The target is the toxin component of a toxin-antitoxin system from Actinomycetota, possibly a single domain of it.

Target sequence: MNVLGEVLVEPNALKHGLSPEEVRYAWDTPIACRQRNGQDDPPIWIAVGVLPDGRLAELVAFEDRQGRWRVFHAMTPPTKKFQRELRLNRR

Starting nanobody, numbered sequentially along the chain: QVQLVESGGGSVQAGGSLRLSCAASGYSISDYNMAWFRQAPGKGDERVAVIYSVFGSTNYADSVKGRFTISQDNAKNTVYLQMNSLKPEDTALYYCASTPISGSVDDPDNWGQGTQVTVSS

In silico complex, binder last:
Amino acid sequence: MNVLGEVLVEPNALKHGLSPEEVRYAWDTPIACRQRNGQDDPPIWIAVGVLPDGRLAELVAFEDRQGRWRVFHAMTPPTKKFQRELRLNRR
Amino acid sequence: QVQLVESGGGSVQAGGSLRLSCAASGYSISDYNMAWFRQAPGKGDERVAVIYSVFGSTNYADSVKGRFTISQDNAKNTVYLQMNSLKPEDTALYYCASTPISGSVDDPDNWGQGTQVTVSS
């Protein structure tokens, strides 16, 4: 994951019980990431990252106009659909 | 459990307007991205409009920009498509769809049954 920009955790990302610190940590510790295909505006980025306790989390973010990453969804464990979109379960 | 039910379709002359409604039940649309798709005879599905609940932003297919407006009313758990300046090529089955905010709006989890829009010249 690119860490050139500041990372902001949007309130919506906290809905599933992860703290801002956990979300930021997982965003900075990805095992996979990609820009979502499609015509999203702004472009959407998805990732699976590692939480401080070793669990995996799914993360969704966009880069704002100031170059900051805004994580607006974070949840553990990642869903199967999310993992397929990231191609984590290719078998 | 979860359902999306469209209404408001019908026949209209070119240049006219229609407003489609999509009532959701079984979940809150504020937790989802909502979209309108259409399927014309002999053509594949086209996503015509999306509203991203987290951002409050919208996106439109080029073919409908400036003519169609997507909106939502969270209190009524309903999403709308206002269609103005309708053209015969807008004739299609229109259906709404929902995607979790974590998912791709091009691969929705839930679909409505659709409502027919027919635009005569």
């Amino acid at each position: 994951m690119n860490v050139l920009g500041e990372v902001l955790v949007e309130p919506n990302a906290l809905k599933h019980g992860l703290s801002p610190e956990e979300v930021r940590y997982a965003w900075d510790t990805p095992i996979a990431c990609r820009q979502r295909n499609g015509q999203d505006d702004p472009p959407i980025w998805i990732a699976v990252g590692v939480l401080p306790d070793g669990r995996l989390a799914e993360l969704v973010a966009f880069e704002d106009r100031q170059g900051r990453w805004r994580v607006f969804h974070a949840m553990t464990p990642p869903t199967k659909k999310f993992q397929r979109e990231l191609r984590l379960n290719r078998r | 459990q979860v359902q999306l039910v469209e209404s408001g379709g019908g026949s209209v002359q070119a240049g006219g307007s229609l407003r489609l409604s999509c009532a959701a039940s079984g979940y809150s649309i504020s937790d989802y991205n909502m979209a309108w798709f259409r399927q014309a005879p002999g053509k594949g599905d086209e996503r015509v409009a999306v509203i991203y609940s987290v951002f409050g932003s919208t996106n439109y297919a080029d073919s409908v920009k400036g003519r169609f407006t997507i909106s939502q009313d969270n209190a009524k758990n309903t999403v709308y498509l206002q269609m103005n300046s309708l053209k015969p090529e807008d004739t299609a089955l229109y259906y709404c769809a929902s995607t979790p905010i974590s998912g791709s709006v091009d691969d929705p989890d839930n679909w409505g049954q659709g409502t027919q829009v027919t635009v005569s010249s």

All structures and binding effects described here are computed, and none is measured.

The first candidate carries p.Ser102Phe and p.Gly103Gln in CDR3, and its predicted affinity is lower than that of the starting reference. Originally, both positions hydrogen-bond through their backbones to target Arg36, and Ser102 rests against target His73. The candidate cannot be placed reliably, perhaps because larger side chains crowd this close approach.

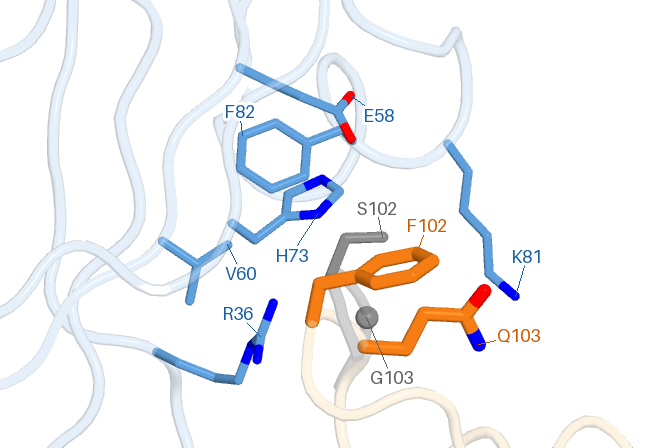
Mutations p.Ser102Phe and p.Gly103Gln near target Arg36 and His73, with old side chains gray, new ones orange and target residues blue. In every panel, a dashed line is a polar contact in that particular model; the discussion ignores those that don't recur across predictions.

With p.Phe55Tyr in CDR2 and p.Asp106Asn in CDR3, predicted binding is reduced. Phe55 lies against target Pro42, Ile44, Phe62 and Phe72, while Asp106 is peripheral. No dependable complex emerges, but an added hydroxyl may suit that nonpolar patch poorly.

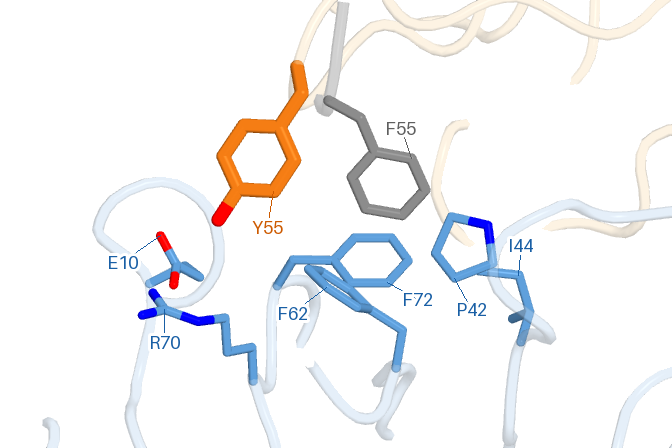
Mutation p.Phe55Tyr, overlaid on the earlier pose, near target Pro42, Ile44, Phe62 and Phe72.

Combining p.Ser102Asn and p.Ser104Arg lowers predicted affinity. Both serines adjoin target Arg36, so extra bulk and a nearby positive charge could be unwelcome. The new contacts are unknown because the binding geometry is uncertain.

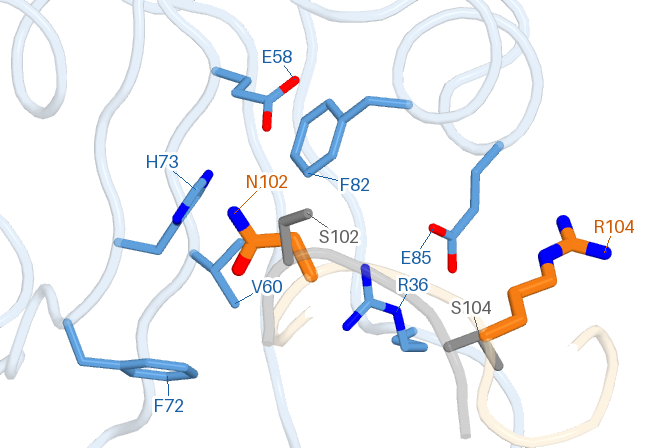
Mutations p.Ser102Asn and p.Ser104Arg, overlaid on the earlier pose, near target Arg36, His73 and Glu85.

For p.Phe55Val with p.Ser104Asn, predicted affinity is much higher, and this candidate becomes the reference. Val55 gives up target Ile44 but keeps the rest of the hydrophobic patch. Asn104 stays against target Arg36 and adds a hydrogen bond to target Glu85. Framework Arg47 gains a salt bridge to target Asp40, and binder Asn59 settles against that aspartate, shifting its hydrogen bond from the backbone of target Gln39 to that of Asp41. Either mutation could drive the gain.

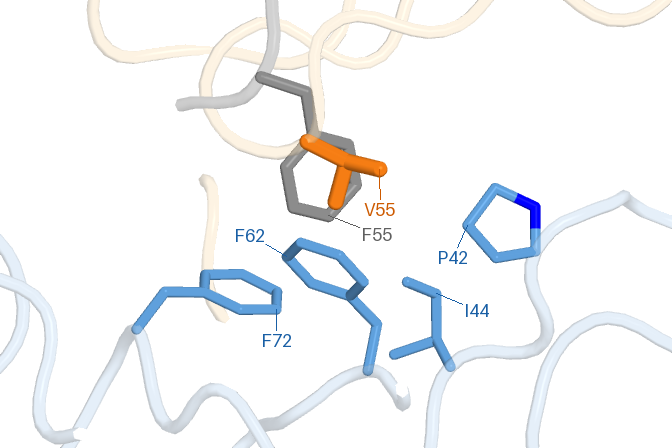
Mutation p.Phe55Val beside target Pro42, Ile44, Phe62 and Phe72.

Adding p.Val54Ile in CDR2 and p.Pro100Glu in CDR3 improves predicted binding, and both enter the reference. The longer Ile54 keeps target Phe72 and also reaches Asn12, though binder Asn104 sits less closely against target Glu85. Position 100 has no lasting target contact in either form, so fuller packing at 54 is the more visible explanation.

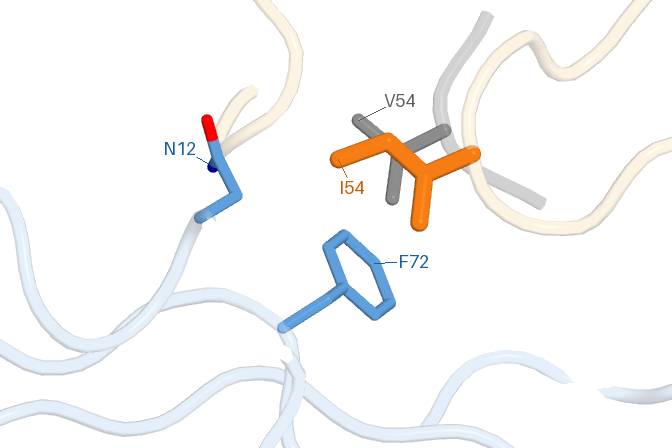
Mutation p.Val54Ile beside target Asn12 and Phe72.

The next candidate combines p.Tyr52Arg, p.Ile101Pro, p.Val105Ala and p.Asp106Asn, and predicted affinity is much lower. In CDR2, Tyr52 hydrogen-bonds to target Asn37 and Asp40 and leans on Ile44. Arg52 retains only Asp40, forming a salt bridge while binder Arg47 loses its own. Pro101 keeps target Phe72, Ala105 withdraws from the interface, and binder positions 104 and 106 lose hydrogen bonds to target Asn37. The new ion pair apparently cannot offset this disruption.

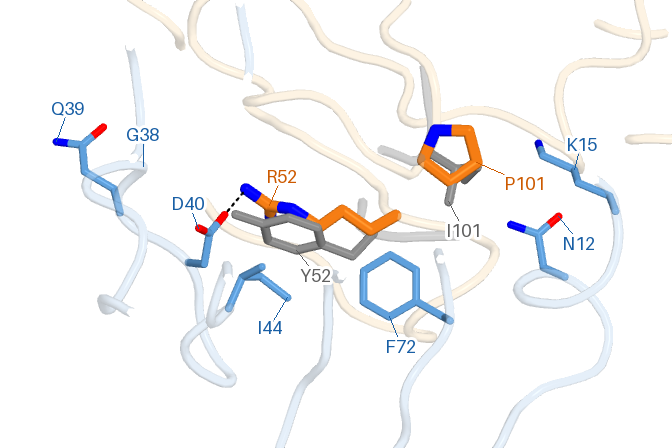
Mutations p.Tyr52Arg and p.Ile101Pro near target Asp40, Ile44 and Phe72.

Together, p.Ile101Leu, p.Ser102Arg, p.Gly103Arg and p.Asn104Glu sharply reduce predicted binding. The original stretch contacts target Phe72, His73, Arg36, Asn37 and Glu85, whereas the new one has no trustworthy placement. Arginines near target Arg36 and a glutamate near target Glu85 could bring both crowding and repulsion.

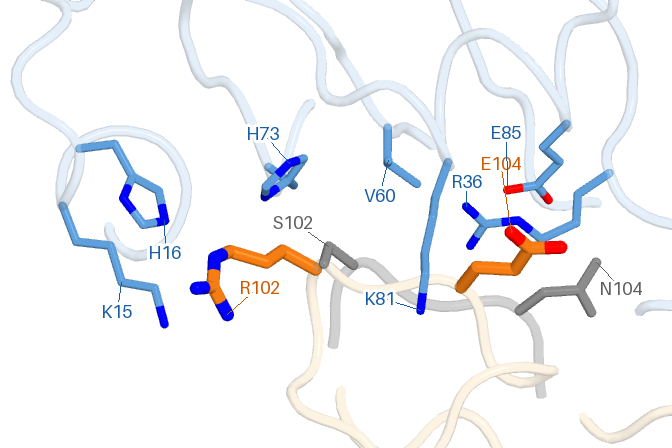
Mutations p.Ser102Arg and p.Asn104Glu near target Arg36, His73 and Glu85.

Predicted affinity is lower with p.Tyr52Arg and p.Ile101Leu. Arg52 hydrogen-bonds to the backbone of target Asp41 and Pro42 but lacks the tyrosine's contacts with Asn37 and Ile44. Leu101 only grazes target Phe72, and binder Asn104 and Asp106 release target Asn37. As in the earlier Arg52 candidate, the weakened network around Asn37 may matter.

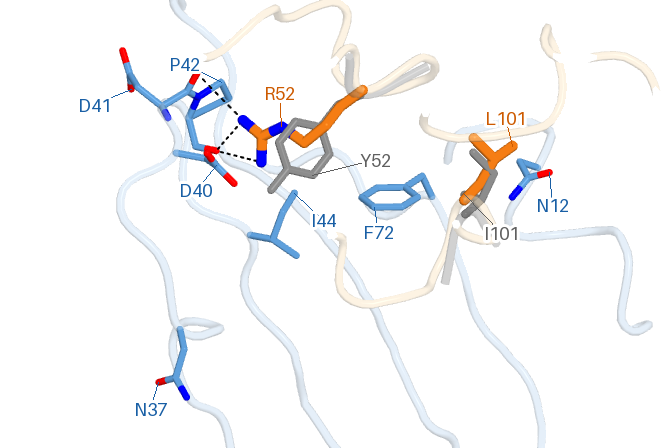
Mutations p.Tyr52Arg and p.Ile101Leu near target Asn37, Asp40, Pro42 and Phe72.

Neutralizing CDR3 aspartates with p.Asp106Asn and p.Asp107Asn greatly reduces predicted binding. Asn106 preserves the hydrogen bond to target Asn37, but Asn107 cannot sustain the salt bridge to target Lys81. Lost charge complementarity is a plausible cause, although binder Tyr52 also loses target Asn37 and Ile44.

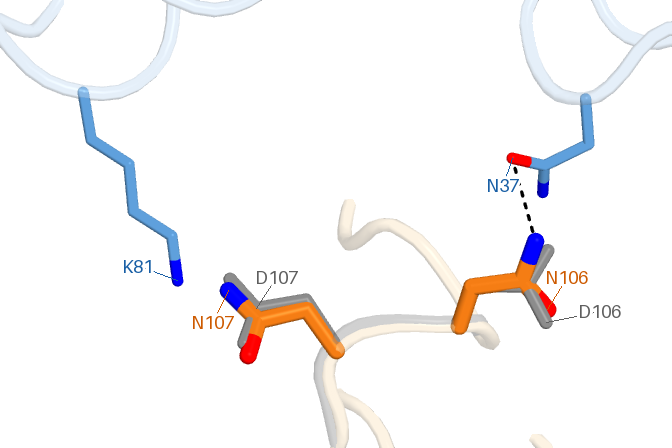
Mutations p.Asp106Asn and p.Asp107Asn beside target Asn37 and Lys81.

A candidate with p.Ile101Arg and p.Asn104His has much lower predicted affinity. It puts a charge where isoleucine meets target Phe72, and a ring where asparagine bonds to target Asn37 and Glu85. Either could fit poorly, but the modelled complex is too uncertain to tell.

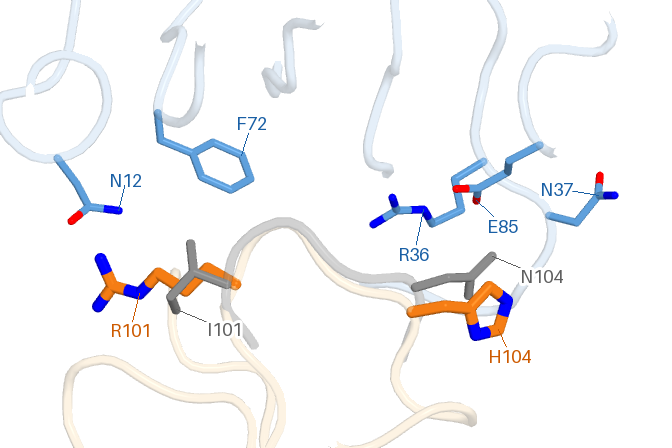
Mutations p.Asn104His and p.Ile101Arg near target Asn37, Phe72 and Glu85.

With p.Ile54Thr and p.Gly103Leu, predicted binding is strongly reduced. The smaller, polar Thr54 keeps target Asn12 but loses Phe72, while Leu103 keeps the backbone bond to target Arg36 and reaches Lys81. Binder Asp31 in CDR1 gains a salt bridge to target Lys15, yet CDR2 also loses contacts with target Asn37, Asp40 and Pro42, suggesting a poorer overall fit.

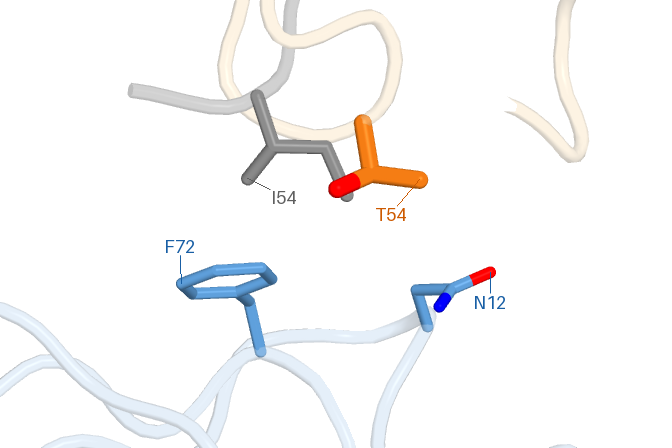
Mutation p.Ile54Thr beside target Asn12 and Phe72.

Introducing p.Ile101Phe and p.Asp106Glu makes predicted affinity much lower. Phe101 retains target Phe72 and adds Asn12, but Glu106 loses the hydrogen bond to target Asn37. The longer acid may be misaligned, though this hardly explains so large a drop.

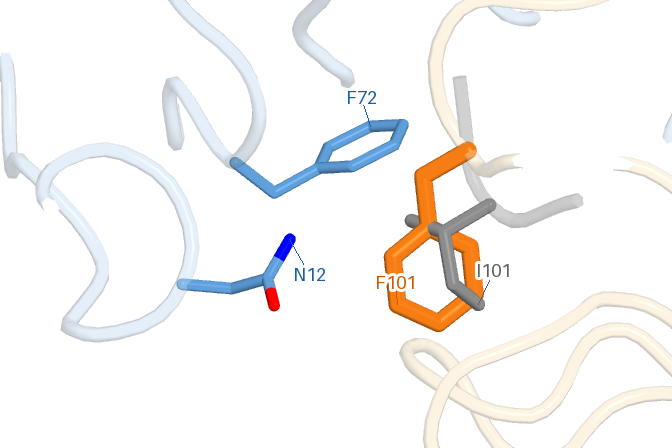
Mutation p.Ile101Phe beside target Asn12 and Phe72.

For p.Ser57Gly in CDR2 with p.Gly103Glu, predicted binding is greatly reduced. Position 57 stays marginal, and Glu103 adds a salt bridge to target Lys81 while still bonding to Arg36. However, binder Tyr52 and Asn59 lose their hydrogen bonds to target Asn37 and Asp41, respectively. Replacing Gly103 may strain its loop, or Gly57 may loosen CDR2.

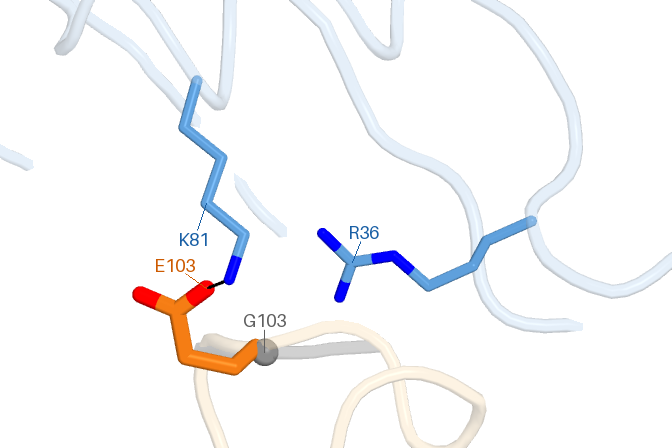
Mutation p.Gly103Glu beside target Arg36 and Lys81.

Pairing p.Asn59Arg with p.Ser102Gly gives much lower predicted affinity. Arg59 forms a salt bridge with target Asp41 but leaves Asp40, which also loses its bridge to binder Arg47. Gly102 keeps the backbone bond to target Arg36 but lacks a side chain to meet His73. Binder Tyr52 also loses target Asn37 and Ile44, and the new CDR2 contacts apparently do not compensate.

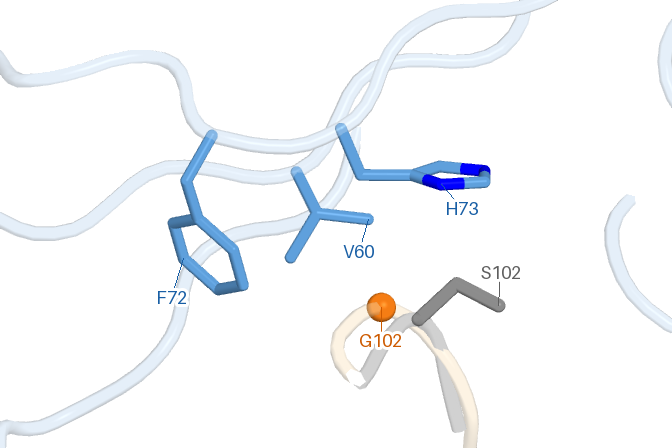
Mutation p.Ser102Gly near target Val60, Phe72 and His73.

Predicted binding is far weaker with p.Ser57Lys and p.Asn104Asp. Lys57 gains contacts with target Pro42 and Phe62, while binder Val55 loses Pro42. Asp104 cannot donate hydrogen bonds as the amide does, and its charge sits near target Glu85, probably causing repulsion. Binder Tyr52 and Asp106 also stop bonding to target Asn37.

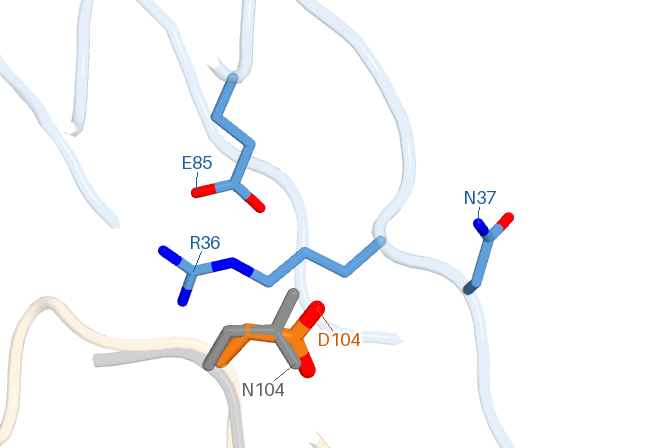
Mutation p.Asn104Asp beside target Arg36, Asn37 and Glu85.

The candidate carrying p.Tyr32Phe, p.Ser53Pro, p.Ile101Leu and p.Val105Ala has higher predicted affinity and becomes the reference. Positions 32 in CDR1 and 53 in CDR2 have no persistent target contact before or after. Leu101 eases away from target Phe72, and Ala105 drops a faint contact with target Asn37 and Asp40. Meanwhile, binder Val55 gains target Ile44 and binder Asn104 sits closer against target Glu85. The benefit may come indirectly from loop shape, with no single mutation isolated.

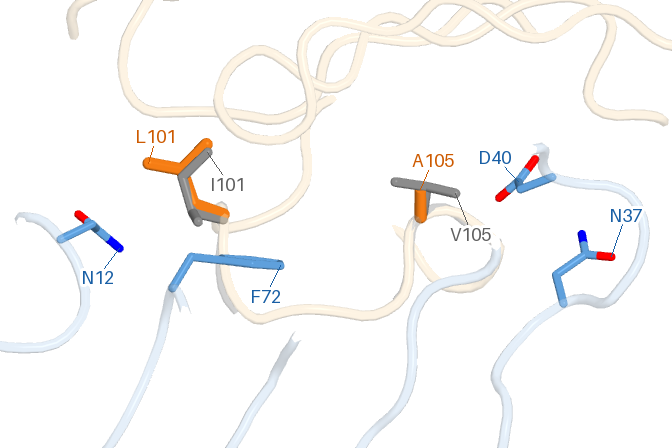
Mutations p.Ile101Leu and p.Val105Ala near target Asn12, Asn37, Asp40 and Phe72.

With p.Ser102Ile and p.Asp109Pro in CDR3, predicted affinity is much lower. A branched side chain replaces the serine beside target His73, and proline removes the acid that pairs with target Lys81. Both could be costly, but no reliable structure separates their effects.

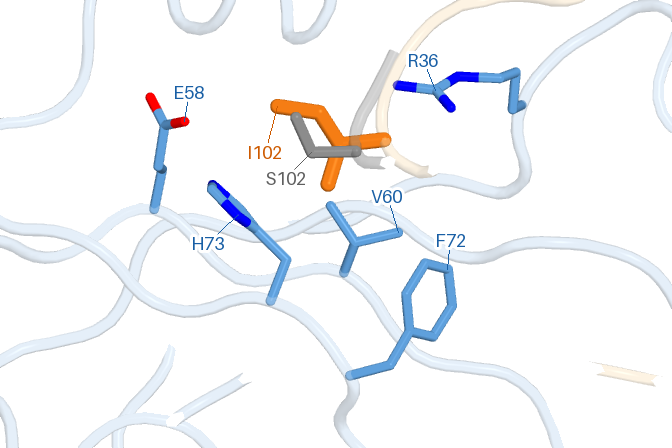
Mutation p.Ser102Ile near target Arg36, Val60 and His73.

Mutations p.Ser102Met and p.Asn104Tyr sharply reduce predicted binding. Both enlarge residues that lie against the target, at His73 and at Arg36 and Glu85, respectively. The binder's orientation becomes uncertain, consistent with limited room along this part of CDR3.

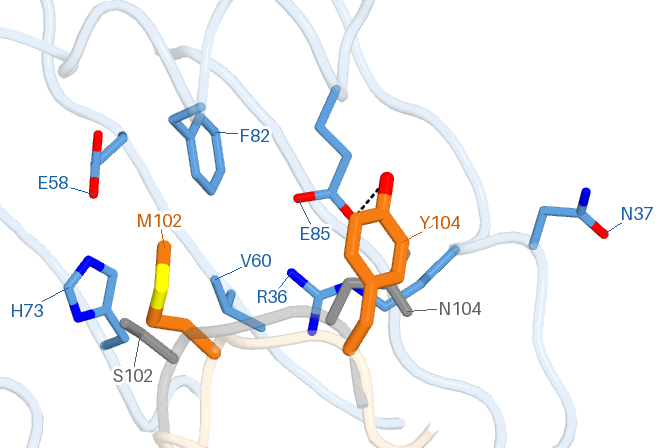
Mutations p.Ser102Met and p.Asn104Tyr near target Arg36, His73 and Glu85.

For p.Ile54Asp with p.Val55Met, predicted affinity is much lower. Asp54 stays against target Asn12 and Phe72, adding a backbone hydrogen bond to Asn12 and a salt bridge to Lys15. Met55 keeps target Phe62 and reaches Phe72 but loses Pro42 and Ile44. Although CDR3 also gains contacts, lost nonpolar coverage and a charge beside an aromatic ring may cost more.

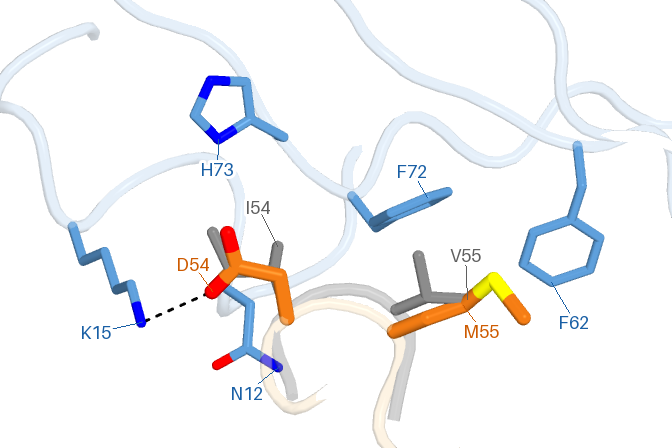
Mutations p.Val55Met and p.Ile54Asp near target Asn12, Lys15, Phe62 and Phe72, with the old binder overlaid on the new pose.

The best design overall is the reference carrying p.Tyr32Phe, p.Ser53Pro, p.Val54Ile, p.Phe55Val, p.Pro100Glu, p.Ile101Leu, p.Ser104Asn and p.Val105Ala. Its predicted affinity is much higher than the starting nanobody's, and its interface is modelled with confidence.

Final sequence: QVQLVESGGGSVQAGGSLRLSCAASGYSISDFNMAWFRQAPGKGDERVAVIYPIVGSTNYADSVKGRFTISQDNAKNTVYLQMNSLKPEDTALYYCASTELSGNADDPDNWGQGTQVTVSS

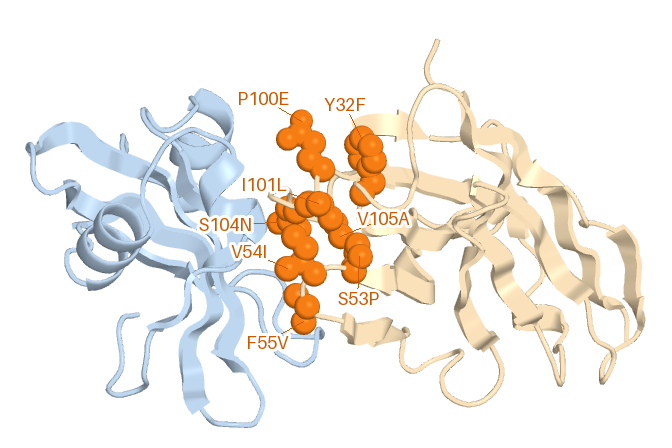
The whole final complex, with the target pale blue, the binder pale orange and side chains that differ from the start as orange spheres.

The predictions favor aliphatic side chains at binder positions 54 and 55, with isoleucine against target Asn12 and Phe72 and valine against target Pro42, Ile44 and Phe62. The target's acidic loop around Asp40 and Asp41 suits binder Arg47 for a salt bridge and Tyr52 and Asn59 for hydrogen bonds and packing. In CDR3, they favor small Ser102 and Gly103, whose backbones bond to target Arg36, and a neutral amide at 104 facing target Glu85. Binder Asp109 pairs with target Lys81, and Asp106 and Asp107 appear worth keeping, though neither is a main contact in the final model.

Because mutations are always combined, these preferences remain inferences. The predictions disfavor bulk at binder positions 102 to 104, loss of the serine side chain at 102, an acid at 104, polar replacements at 54 or 55, and arginine at 52 or 59. They also disfavor gaining a salt bridge at the expense of existing packing and hydrogen bonds.